The site considered here, on an archaeal DsrE/DsrF-like family protein, poses a mixed chemical problem. Leucines and a tyrosine offer a nonpolar surface, but acidic and basic side chains lie among and around them. A binder has to cover the oily part while giving the charged groups partners that make up for the water they lose.

Target sequence: MTNLLLVLSKDPYTTEIPNLVLDIGLNARTKKGSGVSLYLVEDGVTAARKSEFGNKLLDAKKKGIRILADDKAVQSRGLDGNLIPGVEIKEISALLDHIVEDNTKVAWF

Starting binder, a 121-residue nanobody: QVQLVETGGGLVQPGGSLRLSCTASGFTFSSYSMHWVRQAPGKGLEWLSSISSSRGYTSYADSVKGRFTISRDNAKNTLYLQMNSLQPDDTAVYFCARDNGFRPYLLYDYWGQGTQVTVSS

Computed backbone of the complex, before any changes:
């Protein structure tokens, strides 16, 4: 069973990369049955705002994709009160420890 | 051998306060987000609060926001929950739980045996 961690740093309102990353995750989740986590870092945390793109993330959550966001990126952009429900806050400094231990496949965008 | 041990439960009158502790061992505590979860009699599990690994980013369920405060001391491998303004509906077994890291689906991979909190006149 392969788990996939997609790390997204790009804002969905200035580039198509977040839409492509979401499509990759949804296909892996729904067509392959893979476990999928989406970790939003830097400008990527804006994808989880209460917004039209945020609604796409809510739908992805309902399909079993875990949505995570970097604590500093959220705080520095003033987003604490304006994220879609169910976004979990993680610290990027812990990421390497968890990757090495878990044999997770990681793609960074 | 991951271990989580909750302490600090007990009997308290409505409006009272308790501070729960969870002592962790067998893993690098400072690398994991941690959670408090409770189970009232005859009910399912209810998530209460979360705290991030080292910088202390916190979140709370609406039912406890403003009354409960999560904190951690990474030097002591200890997670805390300060509970104020307790009401009879807060009666439950309270568990600390280790976050599943960045892995999909499962929220918690280890938890303790729990500590009973009873709020009664």
């Amino acid at each position: 069973m392969t788990n996939l961690l997609l790390v997204l740093s790009k804002d969905p309102y200035t580039t198509e990369i977040p839409n492509l990353v979401l499509d990759i995750g949804l296909n892996a989740r729904t067509k392959k049955g893979s476990g999928v986590s989406l970790y939003l870092v830097e400008d990527g945390v804006t994808a989880a705002r209460k917004s039209e793109f945020g609604n796409k993330l809510l739908d992805a959550k309902k399909k079993g994709i875990r949505i995570l966001a970097d604590d500093k990126a959220v705080q520095s952009r003033g987003l604490d009160g304006n994220l879609i429900p169910g976004v979990e806050i993680k610290e990027i400094s812990a990421l390497l420890d968890h990757i090495v231990e878990d044999n997770t496949k990681v793609a960074w965008f | 051998q991951v271990q989580l041990v909750e302490t600090g439960g007990g009997l308290v009158q409505p409006g009272g306060s308790l501070r729960l502790s969870c002592t962790a061992s067998g893993f690098t505590f400072s690398s994991y987000s941690m959670h408090w979860v409770r189970q009232a009699p005859g009910k399912g599990l209810e998530w209460l609060s979360s705290i991030s690994s080292s910088r202390g980013y916190t979140s709370y369920a609406d039912s406890v926001k403003g009354r409960f405060t999560i904190s951690r001391d990474n030097a002591k491998n200890t997670l805390y929950l300060q509970m104020n303004s307790l009401q009879p509906d807060d009666t439950a077994v309270y568990f600390c739980a280790r976050d599943n890291g960045f892995r999909p689906y499962l929220l918690y991979d280890y938890w303790g045996q729990g500590t009973q909190v009873t709020v009664s006149s």

Residues are numbered sequentially along each chain, without an antibody numbering scheme. Every structure and binding effect described here is a computational prediction rather than a measurement.

In the starting model, all three of the nanobody's binding loops meet the target. CDR1 lies against the helix carrying target D97 and H98, CDR2 gathers around target E91 and D71, and CDR3 extends across the target's strands.

## Round 1: S31R

S31R is predicted to bind more loosely than the running best, which is the starting design. Binder S31, in CDR1, hydrogen-bonds to target D97 and makes a backbone hydrogen bond with target H98. Arginine could in principle pair with the aspartate, but the variant cannot be placed reliably on the target. A long side chain may not fit where serine sits so close to the helix. S31 stays.

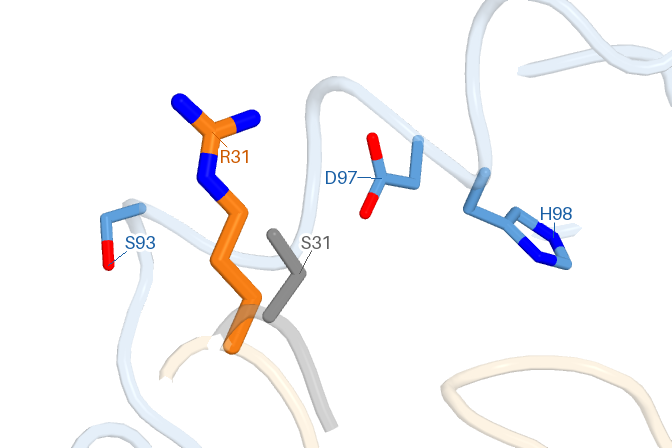
S31R near target S93, D97 and H98, with the old side chain in gray, the new one in orange and target residues in blue. Here and below, any dashes link polar atoms that lie close in one sampled model; a bond that most other predictions lack is treated as absent in the text.

## Round 2: P104S

With P104S, predicted binding moves downward. Binder P104, in CDR3, rests against target N3, G35 and V36, whereas the serine variant has no dependable modelled position. Proline supplies a compact nonpolar ring and restricts the backbone, and serine probably gives up both benefits. The proline is kept.

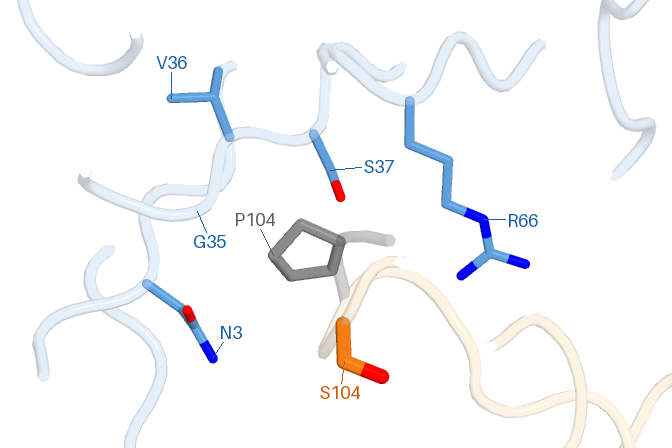
P104S laid onto the earlier design's pose, beside target N3, G35, V36, S37 and R66.

## Round 3: S31F

Checked in silico, S31F looks like a downgrade. Phenylalanine lacks the hydroxyl that binder S31 offers target D97, and the model finds no convincing arrangement for the complex. Since a charged and an aromatic replacement both fall behind, bulk or the loss of that hydroxyl is a plausible common cause. The running best is unchanged.

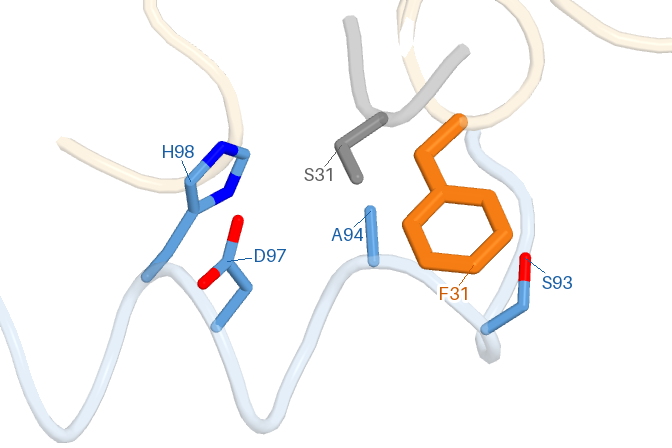
S31F beside target S93, A94, D97 and H98.

## Round 4: F102H

As for F102H, the binder is expected to bind worse. Binder F102, in CDR3, nestles among target L5, Y39, L68, K90, A94, L95 and H98, with a backbone hydrogen bond to target S37. With histidine, the binding geometry becomes uncertain. Its ring is smaller and more polar, which likely suits this largely hydrophobic pocket poorly. F102 remains.

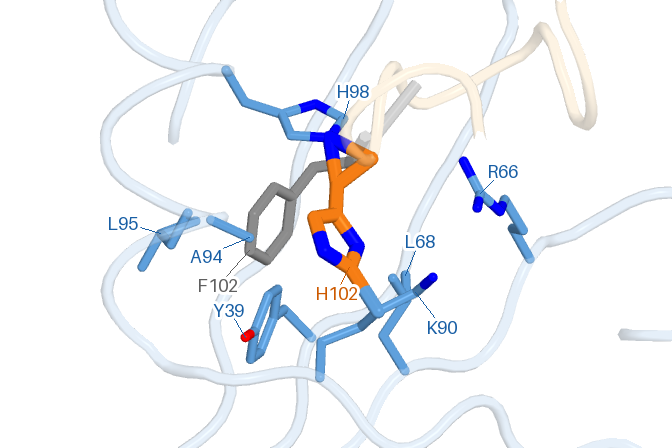
F102H among target Y39, R66, L68, K90, A94, L95 and H98.

## Round 5: L107P

The predicted affinity of L107P comes out far ahead of the running best. Binder L107, in CDR3, only grazes target R66 and E88, and proline keeps just a glancing contact with R66, so the contacts do not explain the gain. One possibility is that proline steadies CDR3 in a shape that presents its other residues well. L107P is carried forward.

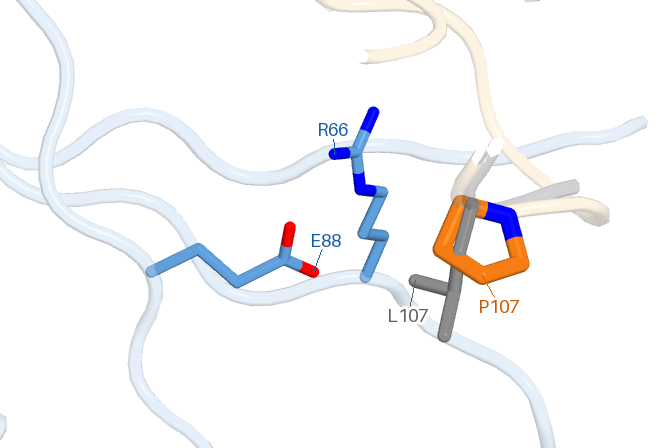
L107P near target R66 and E88.

## Round 6: G101A

G101A is computed to enhance affinity. Binder G101, in CDR3, makes backbone hydrogen bonds with target R66 and K90. Alanine keeps the bond to R66, loses the one to K90 and gains packing against target H98. The added methyl group may fill a small gap while making the loop less flexible, apparently outweighing the lost bond. The running best becomes G101A+L107P.

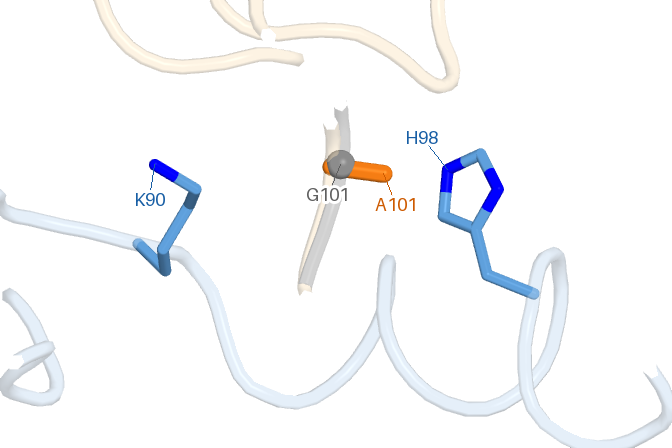
G101A beside target K90 and H98.

## Round 7: N100D

N100D is predicted to bind far more loosely than the running best. Binder N100, in CDR3, only brushes target R66, yet the aspartate variant has no trustworthy docked structure. So slight a contact does not account for the loss. Because the two side chains are similar in shape, the new charge is the likely cause, perhaps through the cost of shedding water or repulsion from binder D99. N100 is retained.

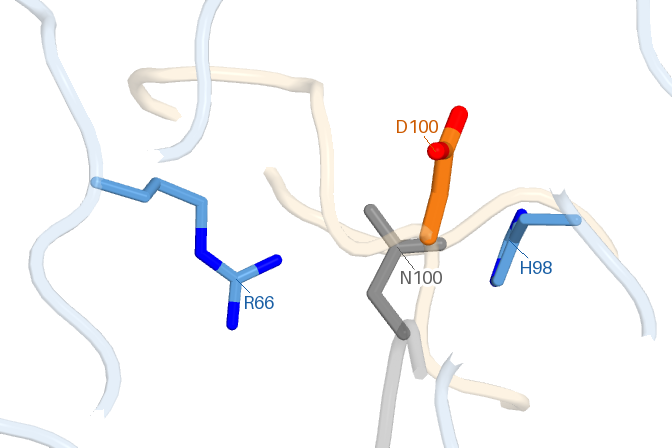
N100D near target R66 and H98.

## Round 8: R55D

R55D sends predicted binding sharply downward. Binder R55, in CDR2, forms a salt bridge with target D71, lies against target E91 and the like-charged K72, and makes a backbone hydrogen bond with E91. Aspartate has only a faint contact with target G86, and the whole binder shifts.

In the new pose, binder N100 packs and hydrogen-bonds with target H98, and binder A101 gains a backbone bond to target S37. Binder S31, however, loses its hold on target D97 and H98. A negative charge near target D71 and E91 plausibly drives the rearrangement. The mutation is dropped.

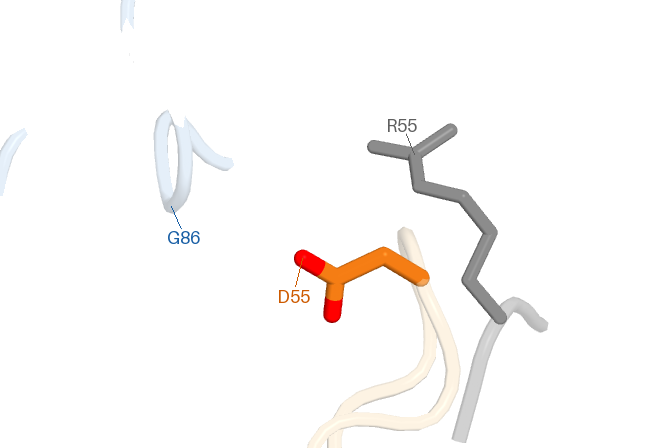
R55D near target G86, with the old binder laid onto the new pose.

## Round 9: R55G

In the calculation, R55G looks like a downgrade. Glycine makes no lasting contact with the target, so the arginine's salt bridge and packing disappear, and binder S53 also loses its backbone hydrogen bond to target E91. A loss without any added negative charge suggests that arginine itself contributes, partly by holding its neighbours in place. R55 stays.

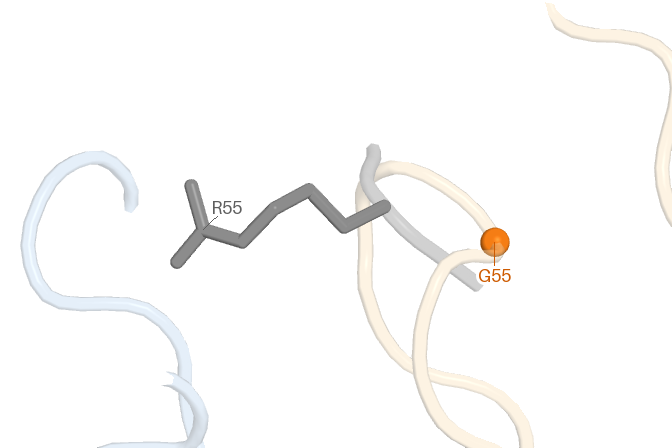
R55G with the old binder laid onto the new pose and no target residue close enough to be drawn.

## Round 10: F102L

With F102L, the modelled binder ends up binding much worse. Phenylalanine fills the pocket around target L5, Y39, L68 and L95, while the leucine variant settles into no reliable position. Leucine is hydrophobic but lacks a broad, flat ring. Taken with F102H, this suggests that the pocket needs aromatic size and nonpolar character together. F102 is kept.

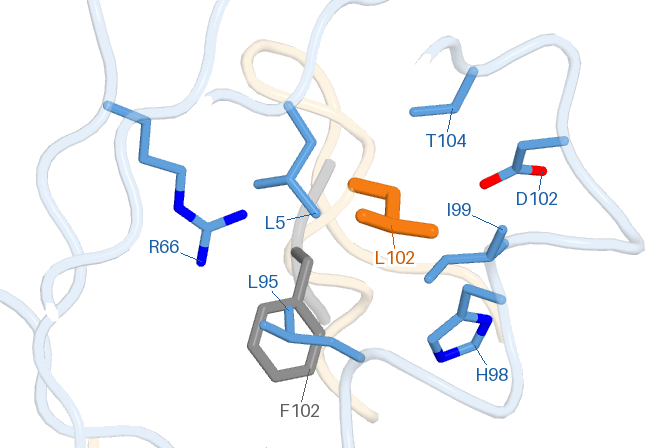
F102L among target L5, R66, L95, H98, I99, D102 and T104.

## Round 11: R55K

The computed affinity of R55K comes out far behind the running best. Lysine preserves the positive charge but holds no stable contact, even with target D71, and binder S53 again loses its backbone bond to target E91. Charge alone therefore seems insufficient, and arginine's reach and flat guanidinium group probably matter. The contacts do not explain why lysine costs more than glycine. The running best stands.

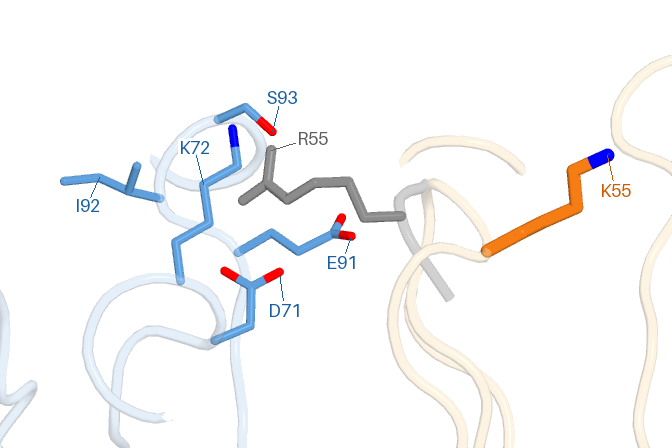
R55K near target D71, K72, E91, I92 and S93.

## Round 12: S31D

S31D is predicted to reduce affinity strongly. In the running best, binder S31 packs and hydrogen-bonds with target D97 and keeps its backbone bond to target H98. The variant's placement is unresolved. Aspartate would bring one carboxylate up to another, so repulsion may add to the loss of the small hydroxyl side chain, which all the replacements tried here share. Serine remains.

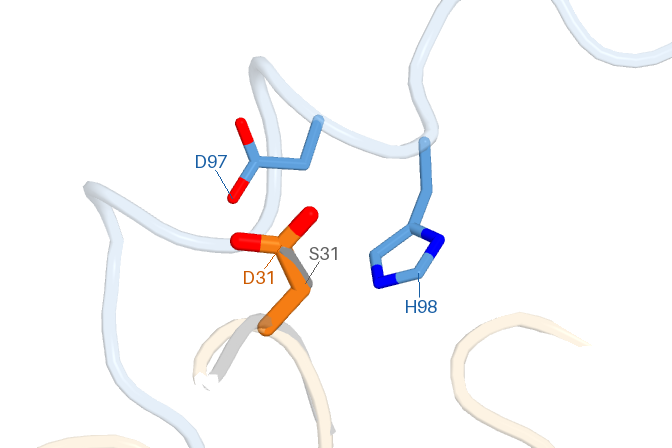
S31D laid onto the earlier design's pose, beside target D97 and H98.

## Round 13: R55H

R55H is expected to bind far more loosely than the running best. Histidine keeps the packing against target K72 and E91 and the backbone bond to E91. It also packs against target D71, but a hydrogen bond replaces the salt bridge there. Histidine is shorter and mostly neutral, so the missing ion pair may matter, although the contacts explain the size of the loss poorly. Arginine is retained.

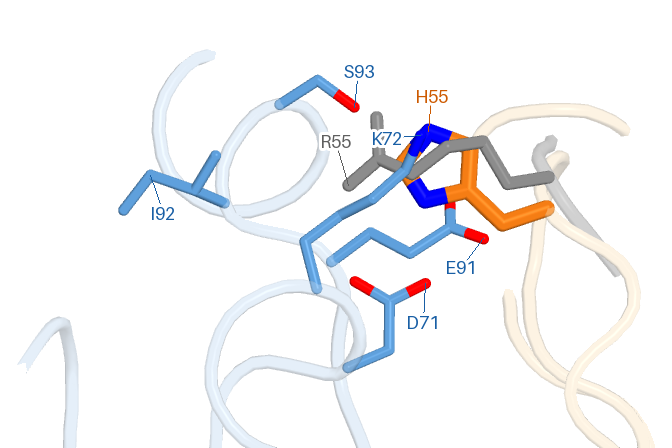
R55H beside target D71, K72, E91, I92 and S93.

## Round 14: P104D

For P104D, the direction of predicted binding is steeply downward. Binder P104 lies against the uncharged target N3, G35 and V36, and the aspartate variant yields no credible complex. Beyond freeing the backbone, the mutation would probably press a charge against a surface that offers little compensation. P104 stays.

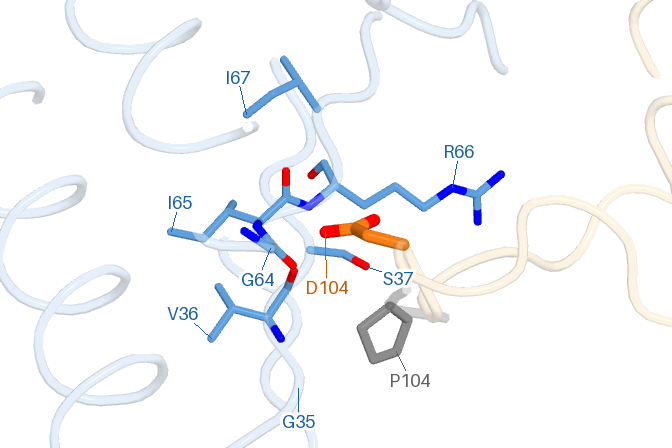
P104D laid onto the earlier design's pose, near target G35, V36, S37, G64, I65, R66 and I67.

## Round 15: P104S

Checked in silico on the G101A+L107P background, P104S looks like a major downgrade. Once more, proline's packing against target N3, G35 and V36 gives way to an uncertain binding mode. The other CDR3 mutations evidently do not make this ring dispensable, and the running best keeps it.

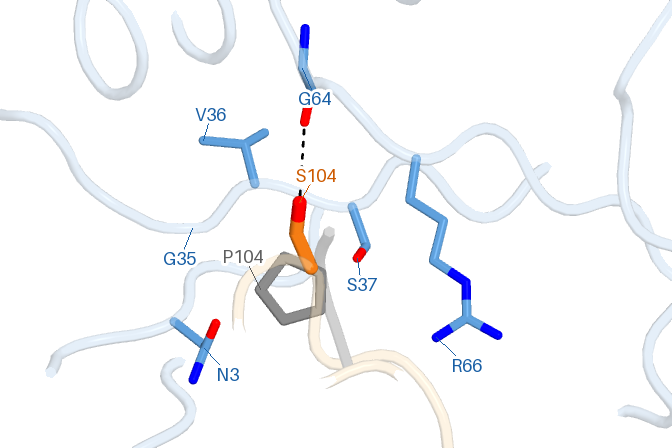
P104S beside target N3, G35, V36, S37, G64 and R66.

## Round 16: S54R

As for S54R, the binder is predicted to bind better. Binder S54, in CDR2, has both a side-chain and a backbone hydrogen bond with target E91. Arginine keeps the backbone bond and trades the other for a hydrogen bond to target S93 and a salt bridge with target D97. Its length likely helps by carrying a positive charge to an acidic part of the helix beyond serine's reach. S54R joins the running best.

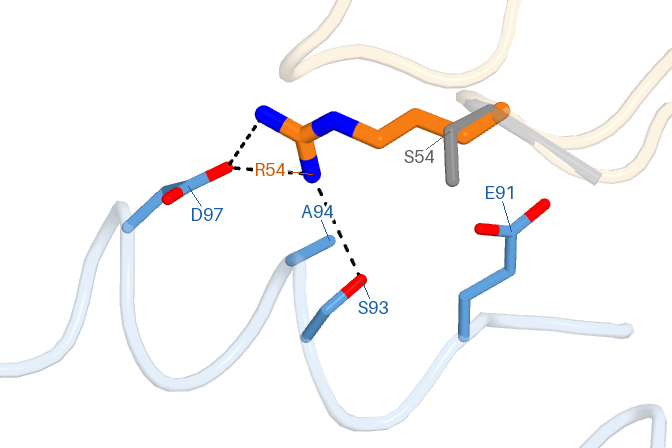
S54R beside target E91, S93, A94 and D97.

## Round 17: Y57K

Set against the running best, the predicted affinity of Y57K comes out far behind. Binder Y57, in CDR2, lies across target D71, Q75, D80 and I89 and hydrogen-bonds to D80. Lysine forms a salt bridge with D80 and still touches D71 and I89, but the packing against Q75 and D80 is lost. The ion pair appears to be a poor exchange for a broad ring with a hydroxyl. Y57 is kept.

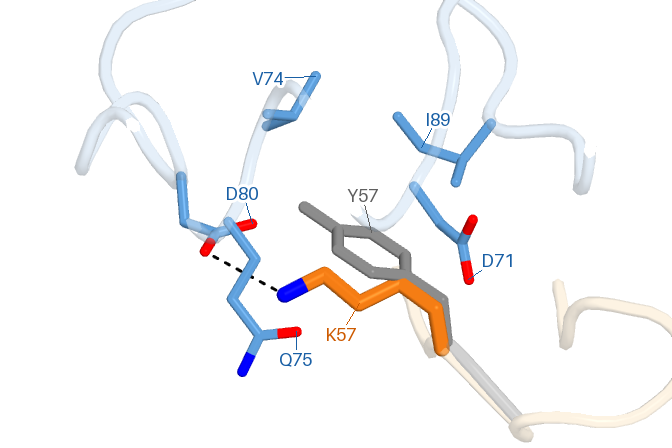
Y57K among target D71, V74, Q75, D80 and I89.

## The overall best design

The best design is S54R+G101A+L107P. It is predicted to bind far better than the start, and its interface is modelled with confidence.

Final sequence: QVQLVETGGGLVQPGGSLRLSCTASGFTFSSYSMHWVRQAPGKGLEWLSSISSRRGYTSYADSVKGRFTISRDNAKNTLYLQMNSLQPDDTAVYFCARDNAFRPYLPYDYWGQGTQVTVSS

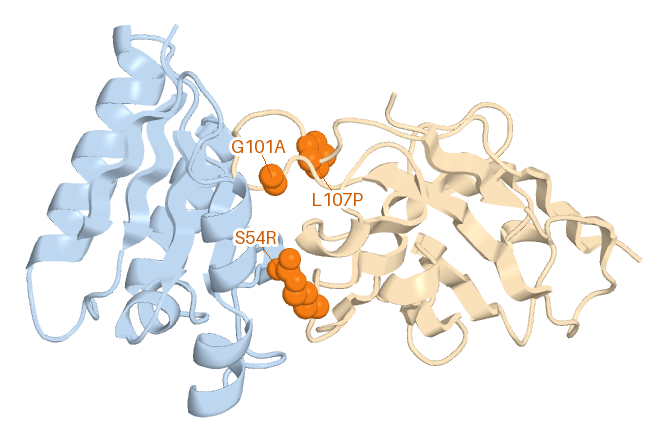
The final complex, with the target in pale blue, the binder in pale orange and the side chains of S54R, G101A and L107P as orange spheres.

## What this target wants

The predictions favor a CDR3 built around F102, whose nonpolar aromatic ring fills the hydrophobic pocket, and P104, whose ring rests by target G35 and V36. They prefer alanine to glycine at binder position 101, neutral asparagine to aspartate at 100, and proline to leucine at 107, possibly for loop shape. Binder D99 forms salt bridges with target R66 and K90, and binder R103 with target E101, though neither is tested by mutation.

Around the pocket, the predictions favor arginine at binder positions 54 and 55, reaching target D97 and D71 respectively, tyrosine at 57 against target D80, and a small serine at 31 against the helix. Binder S52 and S53, also untested, supply hydrogen bonds to target E91.

The changes to avoid, by these predictions, are bulk at binder position 31, aspartate at 31, 55, 100 or 104, and removal of the proline at 104. Apparently conservative swaps such as R55K and F102L are also disfavored, as is trading the ring at 57 for a salt bridge. This site appears to select side chains for their shape as well as their charge or hydrophobicity.